# Tuning an antibody Fv against a DUF1059 protein

The starting design is an antibody Fv modelled against a largely helical surface of a DUF1059 domain-containing protein from Actinomycetes.

Target: MKTISCKELGGACSQAFRGSTFEEVASQSQQHGAEMVALADQPHLDAMAEMMTILESGHVEEWMNAKMELFQLLPDDGE

Starting design: VH: QVQLVQSGAEVKKPGSSVKVSCKASGGIFLFQILHWVRQAPGQGLEWIGRINPFFGTTNYNQKFKGRATITADKSTSTAYMELSSLRSEDTAVYYCARFELFFFSLSDYWGQGTLVTVSS VL: QIQLTQSPSSLSASVGDRVTITCSASSSISSVYWYQQKPGKAPKAWIYYTSFFFSGVPSRFSGSGSGTDYTLTISSLQPEDFATYYCQQEYNKIWTFGGGTKVEIK

Backbone model:
């Protein structure tokens, strides 16, 4: 079980996500992002605009792999 | 939730053009990459191109050599694909698809497909 | 330009069988996507970056590979898995699809 913040994943705030796999924390991040976009939260809208820039760069896989590696290198919770 | 509705089937003559529309509902149109993919009867999938509606930039399969034009209208949440100088081998179902990287979750949404028949 | 060759082009299998589909690239690539398509329906994205699942994909599916050779495996085929599977790659924002592998009931 590991903990990663919205900001560490490339979002806009300190909301923490906990999971054993990157997919689990990514799912929580998506749900949090959807709530913030529905509220028209400008920092999270700006984070989405940055994601569109990454998509345009053609380096999406490299960027995603870097985030997956960041998660993998995090210490386990309670160790 | 995102839904994509495409324009109806078309019958075209060789040498003419077709413009297929793809209207989105749900989600935020500018935050989704739009792709066009076609499938001839009994055949595999063939990528035509994409548009990033946030920047208005496009990329195309070179096979179409400038015959394909992909556009987006943010005010109506609609993407378009126009294919010119039609030939019989362009007979296919044309799909629009949206790929969304939304806070590290990757999702795909597909339209119902538009049959374009090119015959004399 | 990169070409993807899938094999076999079709196969017949029974419920419960282990099925393996291959995708070979004409030159080294970083990863593949896999798509499932049922007759008369649009494709659905299934696996991204070789081995990661789209939402709702059953755990009996797995992907692996590197370089030029990639595989999709179904560990215990279920009735709903009879479909055509396509691999796809992206290079400099350009997509290429494989020719597809049709999985049919025996």

All structures and binding effects here are computed, not measured, and may be mistaken. Numbering runs sequentially along each chain rather than following an antibody scheme.

Heavy-chain CDR-H3 lays Leu101, Phe102, Phe103 and Phe104 against a methionine-rich target surface. CDR-H1 and CDR-H2 cover the area around target Met52. Target Glu56 meets heavy-chain Arg50, Asn52 and Thr57 and light-chain Lys93, while target Glu61 hydrogen-bonds to light-chain Ser30 and Ser31. Each trial is compared with the baseline, the best design so far.

## Trial 1: heavy-chain F104G

Here is the takeaway for F104G: predicted binding improves. Phe104 rests against target residues including Leu9, Phe22, Trp63 and Met64, which glycine only grazes. However, neighbouring heavy-chain Phe103 gains target Gly10 and Gly11, and light-chain Tyr48 gains target Met64. Less bulk and a freer backbone may let the loop settle better. F104G enters the baseline.

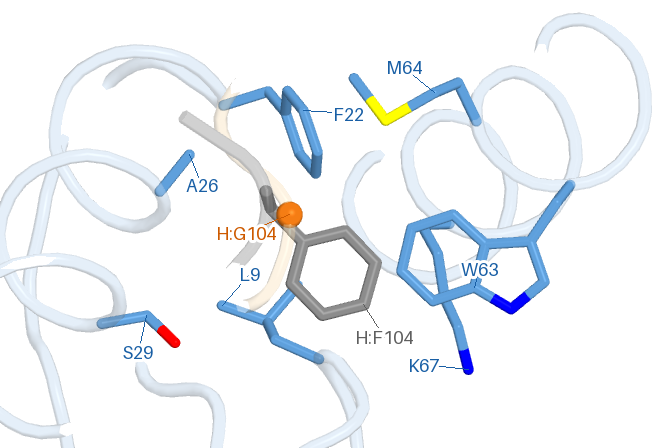
Heavy-chain F104G, with the old residue gray, the new one orange, and target residues including Leu9, Phe22 and Trp63 blue. In every panel, a dashed line is a polar contact in that particular model; the text counts only contacts that most of the models share.

## Trial 2: heavy-chain F103A and light-chain Y48V

For the F103A/Y48V variant, predicted affinity declines. Ala103 keeps the backbone hydrogen bond to target Ser29, but trades the ring's broad packing, including target Gly10, His44 and Met48, for Leu9 alone. Light-chain Val48 loses the tyrosine's contact with target Met64 and Met68. Either loss of nonpolar surface could be responsible.

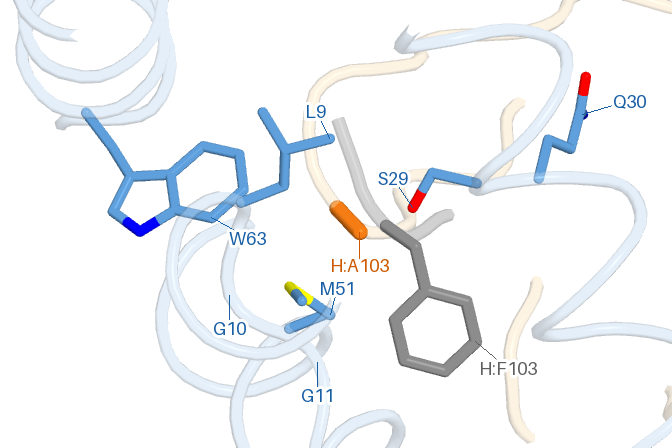
Heavy-chain F103A with target Leu9, Gly10 and Ser29.

## Trial 3: heavy-chain F102L and light-chain Y49K

Modelling suggests that, upon F102L/Y49K, the binder loses affinity. Leu102 retains target Gln30, Gly33 and Met48 but not Ala34 or Val37. Light-chain Tyr49 lies against target Val60, Glu61 and Met64 and hydrogen-bonds to the Glu61 backbone. Lysine finds no lasting contact there, so a nearby opposite charge does not guarantee a salt bridge.

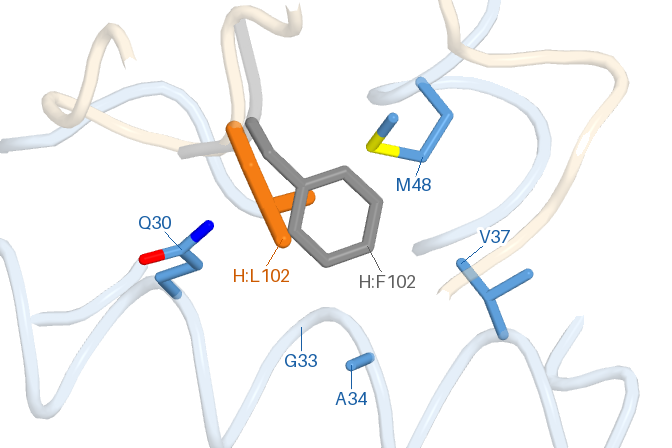
Heavy-chain F102L with target Gln30, Ala34, Val37 and Met48.

## Trial 4: heavy-chain F55N/S105M

The F55N/S105M variant's engagement with the target is predicted to fade sharply. Small, polar Asn55 gives up the ring's packing against target Thr53 and Glu56. Nearby, heavy-chain Phe54 loses its packing and Thr57 its hydrogen bond, suggesting that CDR-H2 loosens. Met105 adds target Ala26 and Ser27 to the serine's Gln30 contact, but its own effect cannot be separated.

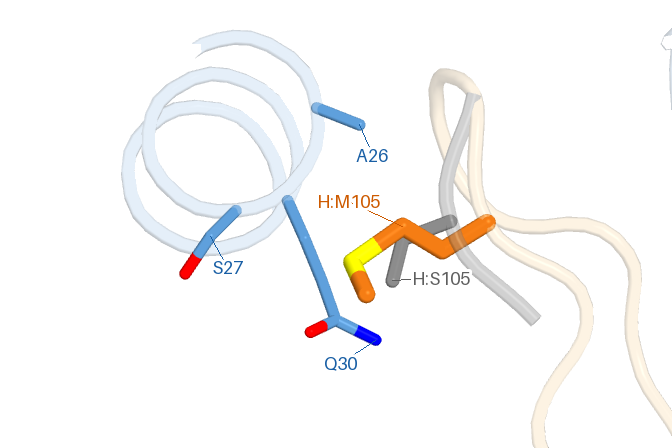
Heavy-chain S105M with target Ala26, Ser27 and Gln30.

## Trial 5: heavy-chain F54Y/T57N/F103V and light-chain Y49F

The takeaway for F54Y/T57N/F103V/Y49F is that computed binding deteriorates. Val103 leaves the phenylalanine's site, including the bond to target Ser29, for target Leu9, Trp63 and Lys67. Asn57 loses threonine's hydrogen bond to target Glu56, and light-chain Phe49, lacking a hydroxyl, loses the bond to target Glu61. Heavy-chain Tyr54 packs as phenylalanine does.

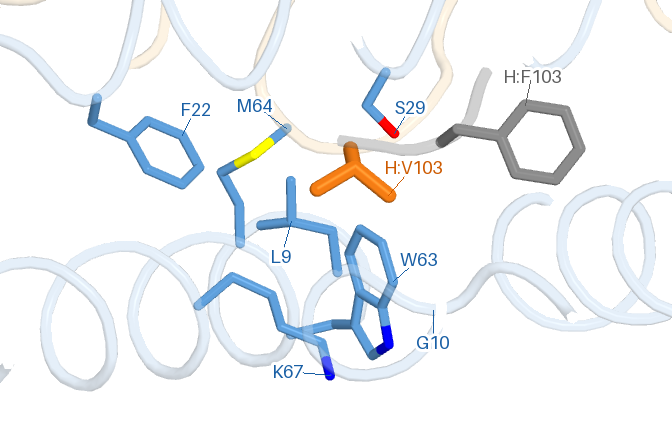
Heavy-chain F103V with target Leu9, Ser29, Trp63 and Lys67.

## Trial 6: heavy-chain N52K/F103W/S105M and light-chain F52W

For N52K/F103W/S105M/F52W, modelled affinity declines. Trp103 adds a hydrogen bond to the target Gly10 backbone, while Met105 and light-chain Trp52 broaden their packing. Heavy-chain Lys52 replaces a hydrogen bond to target Glu56 with a salt bridge, but heavy-chain Arg50 loses its own. The two cations may compete, and the larger side chains may crowd the interface.

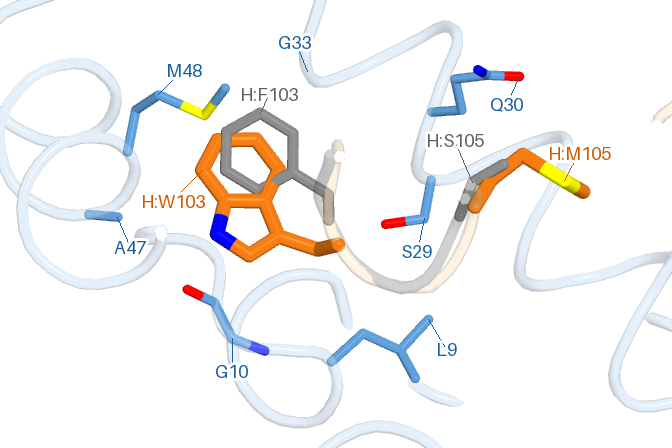
Heavy-chain F103W/S105M with target Gly10, Ser29, Gln30 and Met48.

## Trial 7: light-chain K93D

Modelling suggests that K93D costs the binder a great deal of affinity. Lys93 holds target Glu56 through both a salt bridge and a hydrogen bond to its backbone. The aspartate cannot be placed reliably, so its contacts are unknown, but exchanging attraction for charge repulsion is a plausible cause.

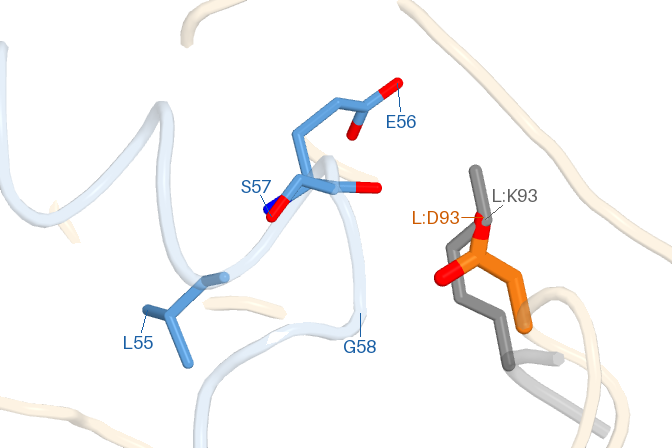
Light-chain K93D with target Leu55, Glu56 and Gly58.

## Trial 8: heavy-chain S105I

The S105I variant's engagement is expected to fade. Isoleucine keeps target Gln30 and adds Ala26 and Ser27, yet heavy-chain Phe31, Leu101 and Phe103 lose target Leu45, Met64 and Gly10, respectively. The extra bulk may buy local packing at the expense of fit elsewhere.

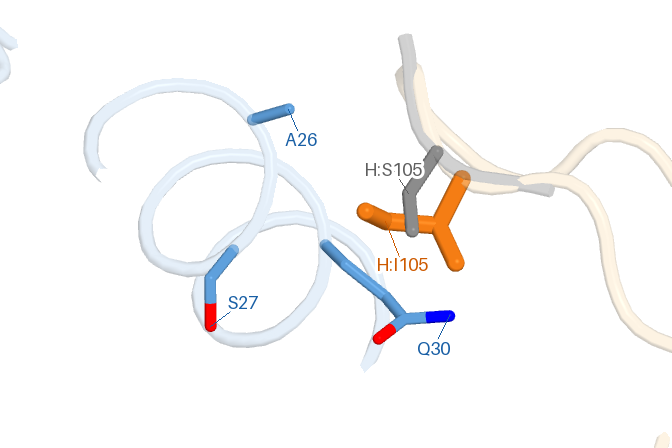
Heavy-chain S105I with target Ala26, Ser27 and Gln30.

## Trial 9: heavy-chain F103S/G104Y

Here is the takeaway for F103S/G104Y: predicted binding deteriorates. Ser103 surrenders the ring's broad packing and only brushes target Met51 and Trp63. Tyr104 packs against target Leu9 and Ser29, more than glycine does, but heavy-chain Phe102 loses target Gln30, Gly33 and Ala34. Moving the ring along by one position apparently disturbs the loop.

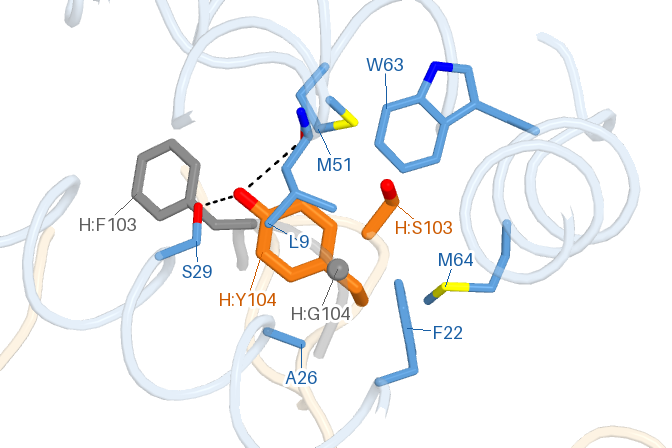
Heavy-chain F103S/G104Y, with the old binder superposed on the new pose, beside target Leu9, Ser29, Met51 and Trp63.

## Trial 10: heavy-chain G104Q and light-chain S31Y/Y48I/F52I

For G104Q/S31Y/Y48I/F52I, computed affinity declines. Gln104 fills much of the original phenylalanine's site and hydrogen-bonds to the target Leu9 backbone, while heavy-chain Phe103 loses target His44. Light-chain Tyr31 and Ile52 keep target Glu61 and Met68, respectively, but light-chain Ile48 disengages and Ser30 loses its hydrogen bond. The result fits a preference for glycine at 104 without isolating it.

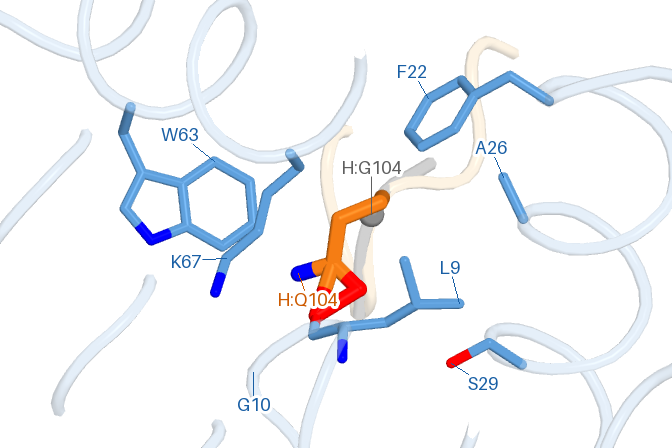
Heavy-chain G104Q with target Leu9, Phe22, Trp63 and Lys67.

## Trial 11: heavy-chain S105V and light-chain F52R

Modelling suggests that, upon S105V/F52R, the binder gains affinity. Val105 keeps target Gln30 and adds Ala26, without reaching Ser27 as isoleucine does. Light-chain Arg52 preserves the packing against target Met68 and adds a salt bridge to Glu23, a double role suited to its long, charge-tipped side chain. These gains appear to outweigh some lost heavy-chain packing, though neither mutation can be credited alone. Both enter the baseline.

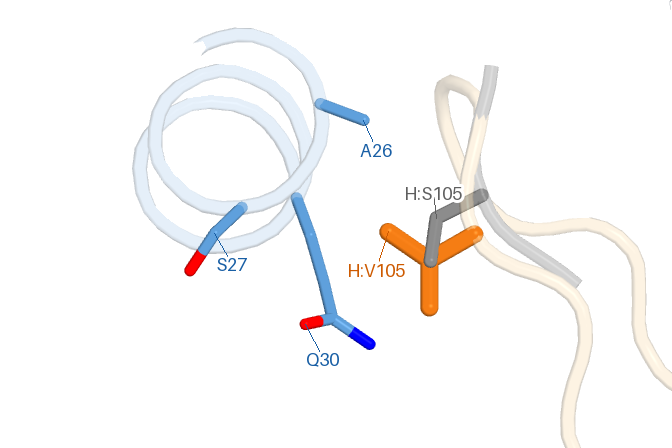
Heavy-chain S105V with target Ala26, Ser27 and Gln30.

## Trial 12: heavy-chain L101E

The L101E variant's engagement is predicted to fade. Leu101 sits among target Met51, Trp63 and Met64. Glutamate exchanges Trp63 for Val60, and heavy-chain Phe102 loses much of its packing. Placing a carboxylate in such nonpolar surroundings probably carries a desolvation cost.

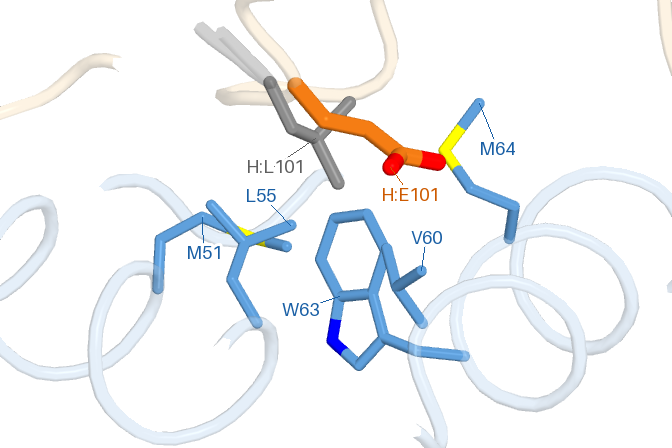
Heavy-chain L101E with target Met51, Val60, Trp63 and Met64.

## Trial 13: heavy-chain F54Y/F55Y/E100Q and light-chain R52M

The takeaway for F54Y/F55Y/E100Q/R52M is that modelled binding deteriorates severely. Neither tyrosine maintains the phenylalanines' packing along target Ala49, Met52, Thr53 and Glu56. Because Tyr54 keeps its contacts in trial 5, position 55 is the likelier source of that disruption. Light-chain Met52 retains target Met68 but forfeits the Glu23 salt bridge. Heavy-chain Gln100, replacing an unengaged glutamate, only grazes target Leu55.

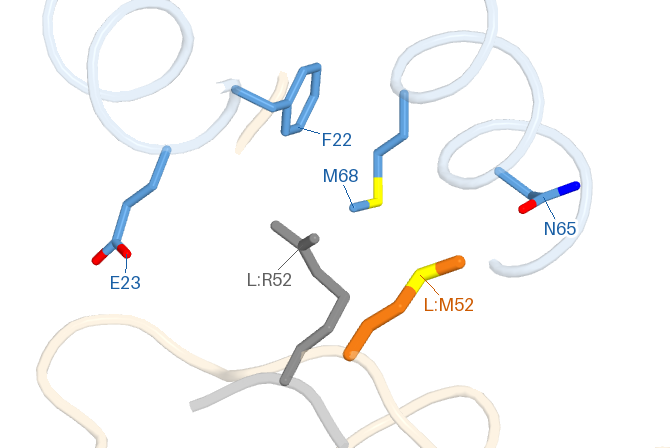
Light-chain R52M with target Glu23, Asn65 and Met68.

## Trial 14: heavy-chain I28L/F55T/V105L and light-chain S30R

For I28L/F55T/V105L/S30R, predicted affinity declines steeply. Thr55 loses the ring's contacts, and heavy-chain Phe54 again detaches. Leu28 shifts from target Val37 to Met48, while Leu105 keeps valine's partners. Light-chain Arg30 trades target Glu61 for hydrogen bonds to Gly58 and His59 and a salt bridge to Glu62. These bonds seem unable to offset the lost CDR-H2 packing.

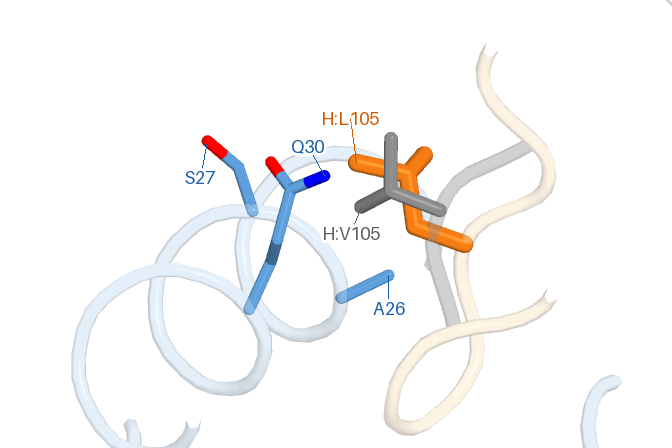
Heavy-chain V105L with target Ala26, Ser27 and Gln30.

## Trial 15: heavy-chain L101I and light-chain S31H

Modelling suggests that, upon L101I/S31H, the binder loses much of its affinity. Ile101 keeps target Met51, Trp63 and Met64 and adds Val60, and light-chain His31 preserves serine's hydrogen bond to target Glu61. The contacts do not explain this large loss.

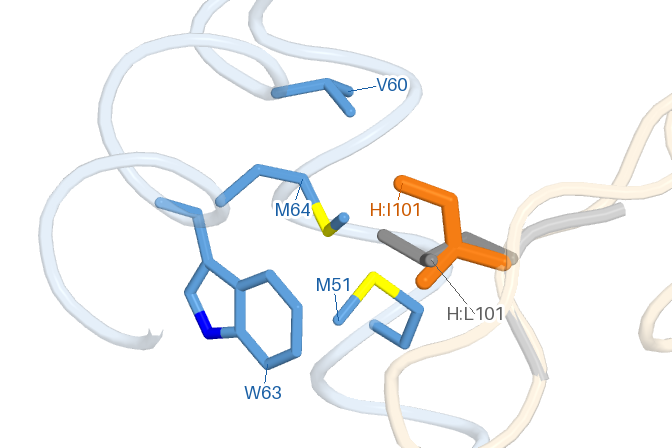
Heavy-chain L101I with target Met51, Val60, Trp63 and Met64.

## Trial 16: heavy-chain Q32L/E100Q/F102S/D108L

The Q32L/E100Q/F102S/D108L variant's engagement is predicted to intensify. Of the phenylalanine's partners, Ser102 keeps only target Gln30, while Leu32, Gln100 and Leu108 make little or no contact, like their predecessors. The gains lie elsewhere: heavy-chain Arg50 and Asn52 hydrogen-bond to the backbones of target Leu55 and Met52, respectively, and heavy-chain Phe31 regains target Leu45.

A slimmer CDR-H3 may let the other loops settle, and removing two negative charges may suit this glutamate-bearing site. No mutation is isolated, however, and E100Q also appears in trial 13. All four are carried forward.

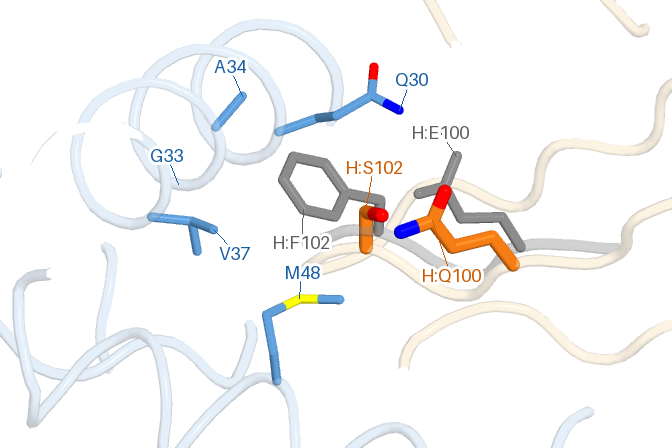
Heavy-chain E100Q/F102S with target Gln30, Gly33, Val37 and Met48.

## The resulting design

The best design comes from trial 16 and is predicted to bind far better than the start. It carries heavy-chain Q32L/E100Q/F102S/F104G/S105V/D108L and light-chain F52R.

Final design: VH: QVQLVQSGAEVKKPGSSVKVSCKASGGIFLFLILHWVRQAPGQGLEWIGRINPFFGTTNYNQKFKGRATITADKSTSTAYMELSSLRSEDTAVYYCARFQLSFGVLSLYWGQGTLVTVSS VL: QIQLTQSPSSLSASVGDRVTITCSASSSISSVYWYQQKPGKAPKAWIYYTSRFFSGVPSRFSGSGSGTDYTLTISSLQPEDFATYYCQQEYNKIWTFGGGTKVEIK

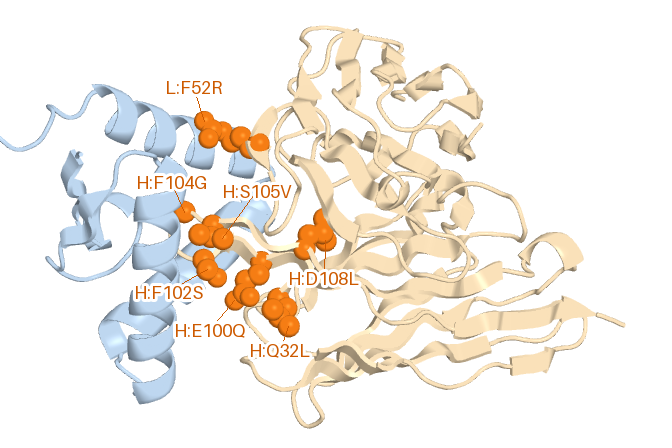
The whole final complex, with the target pale blue, the binder pale orange and the side chains that differ from the start as orange spheres.

## What this target wants

The predictions favor selective hydrophobic packing. In the heavy chain, that means phenylalanines at 54 and 55 along the target's Met52 helix, leucine at 101 against target Met51 and Trp63, and phenylalanine at 103 between target Gly10 and Met48. Smaller residues surround that ring: glycine at 104, supported by a single mutation, and serine at 102 and valine at 105, supported only in combinations.

They also favor partners for the target's glutamates. Light-chain Lys93 and heavy-chain Arg50, Asn52 and Thr57 serve Glu56; light-chain Ser30, Ser31 and Tyr49 serve Glu61; and light-chain Arg52 serves Glu23.

The clearest predicted liabilities are acidic residues at light-chain 93 or heavy-chain 101, and phenylalanine at heavy-chain 104 or isoleucine at 105. Combined mutations also argue against replacing heavy-chain Phe55 or Phe103, or light-chain Tyr48 or Tyr49. Overall, the predictions favor preserving these aromatic and polar anchors over enlarging side chains simply to touch more of the target.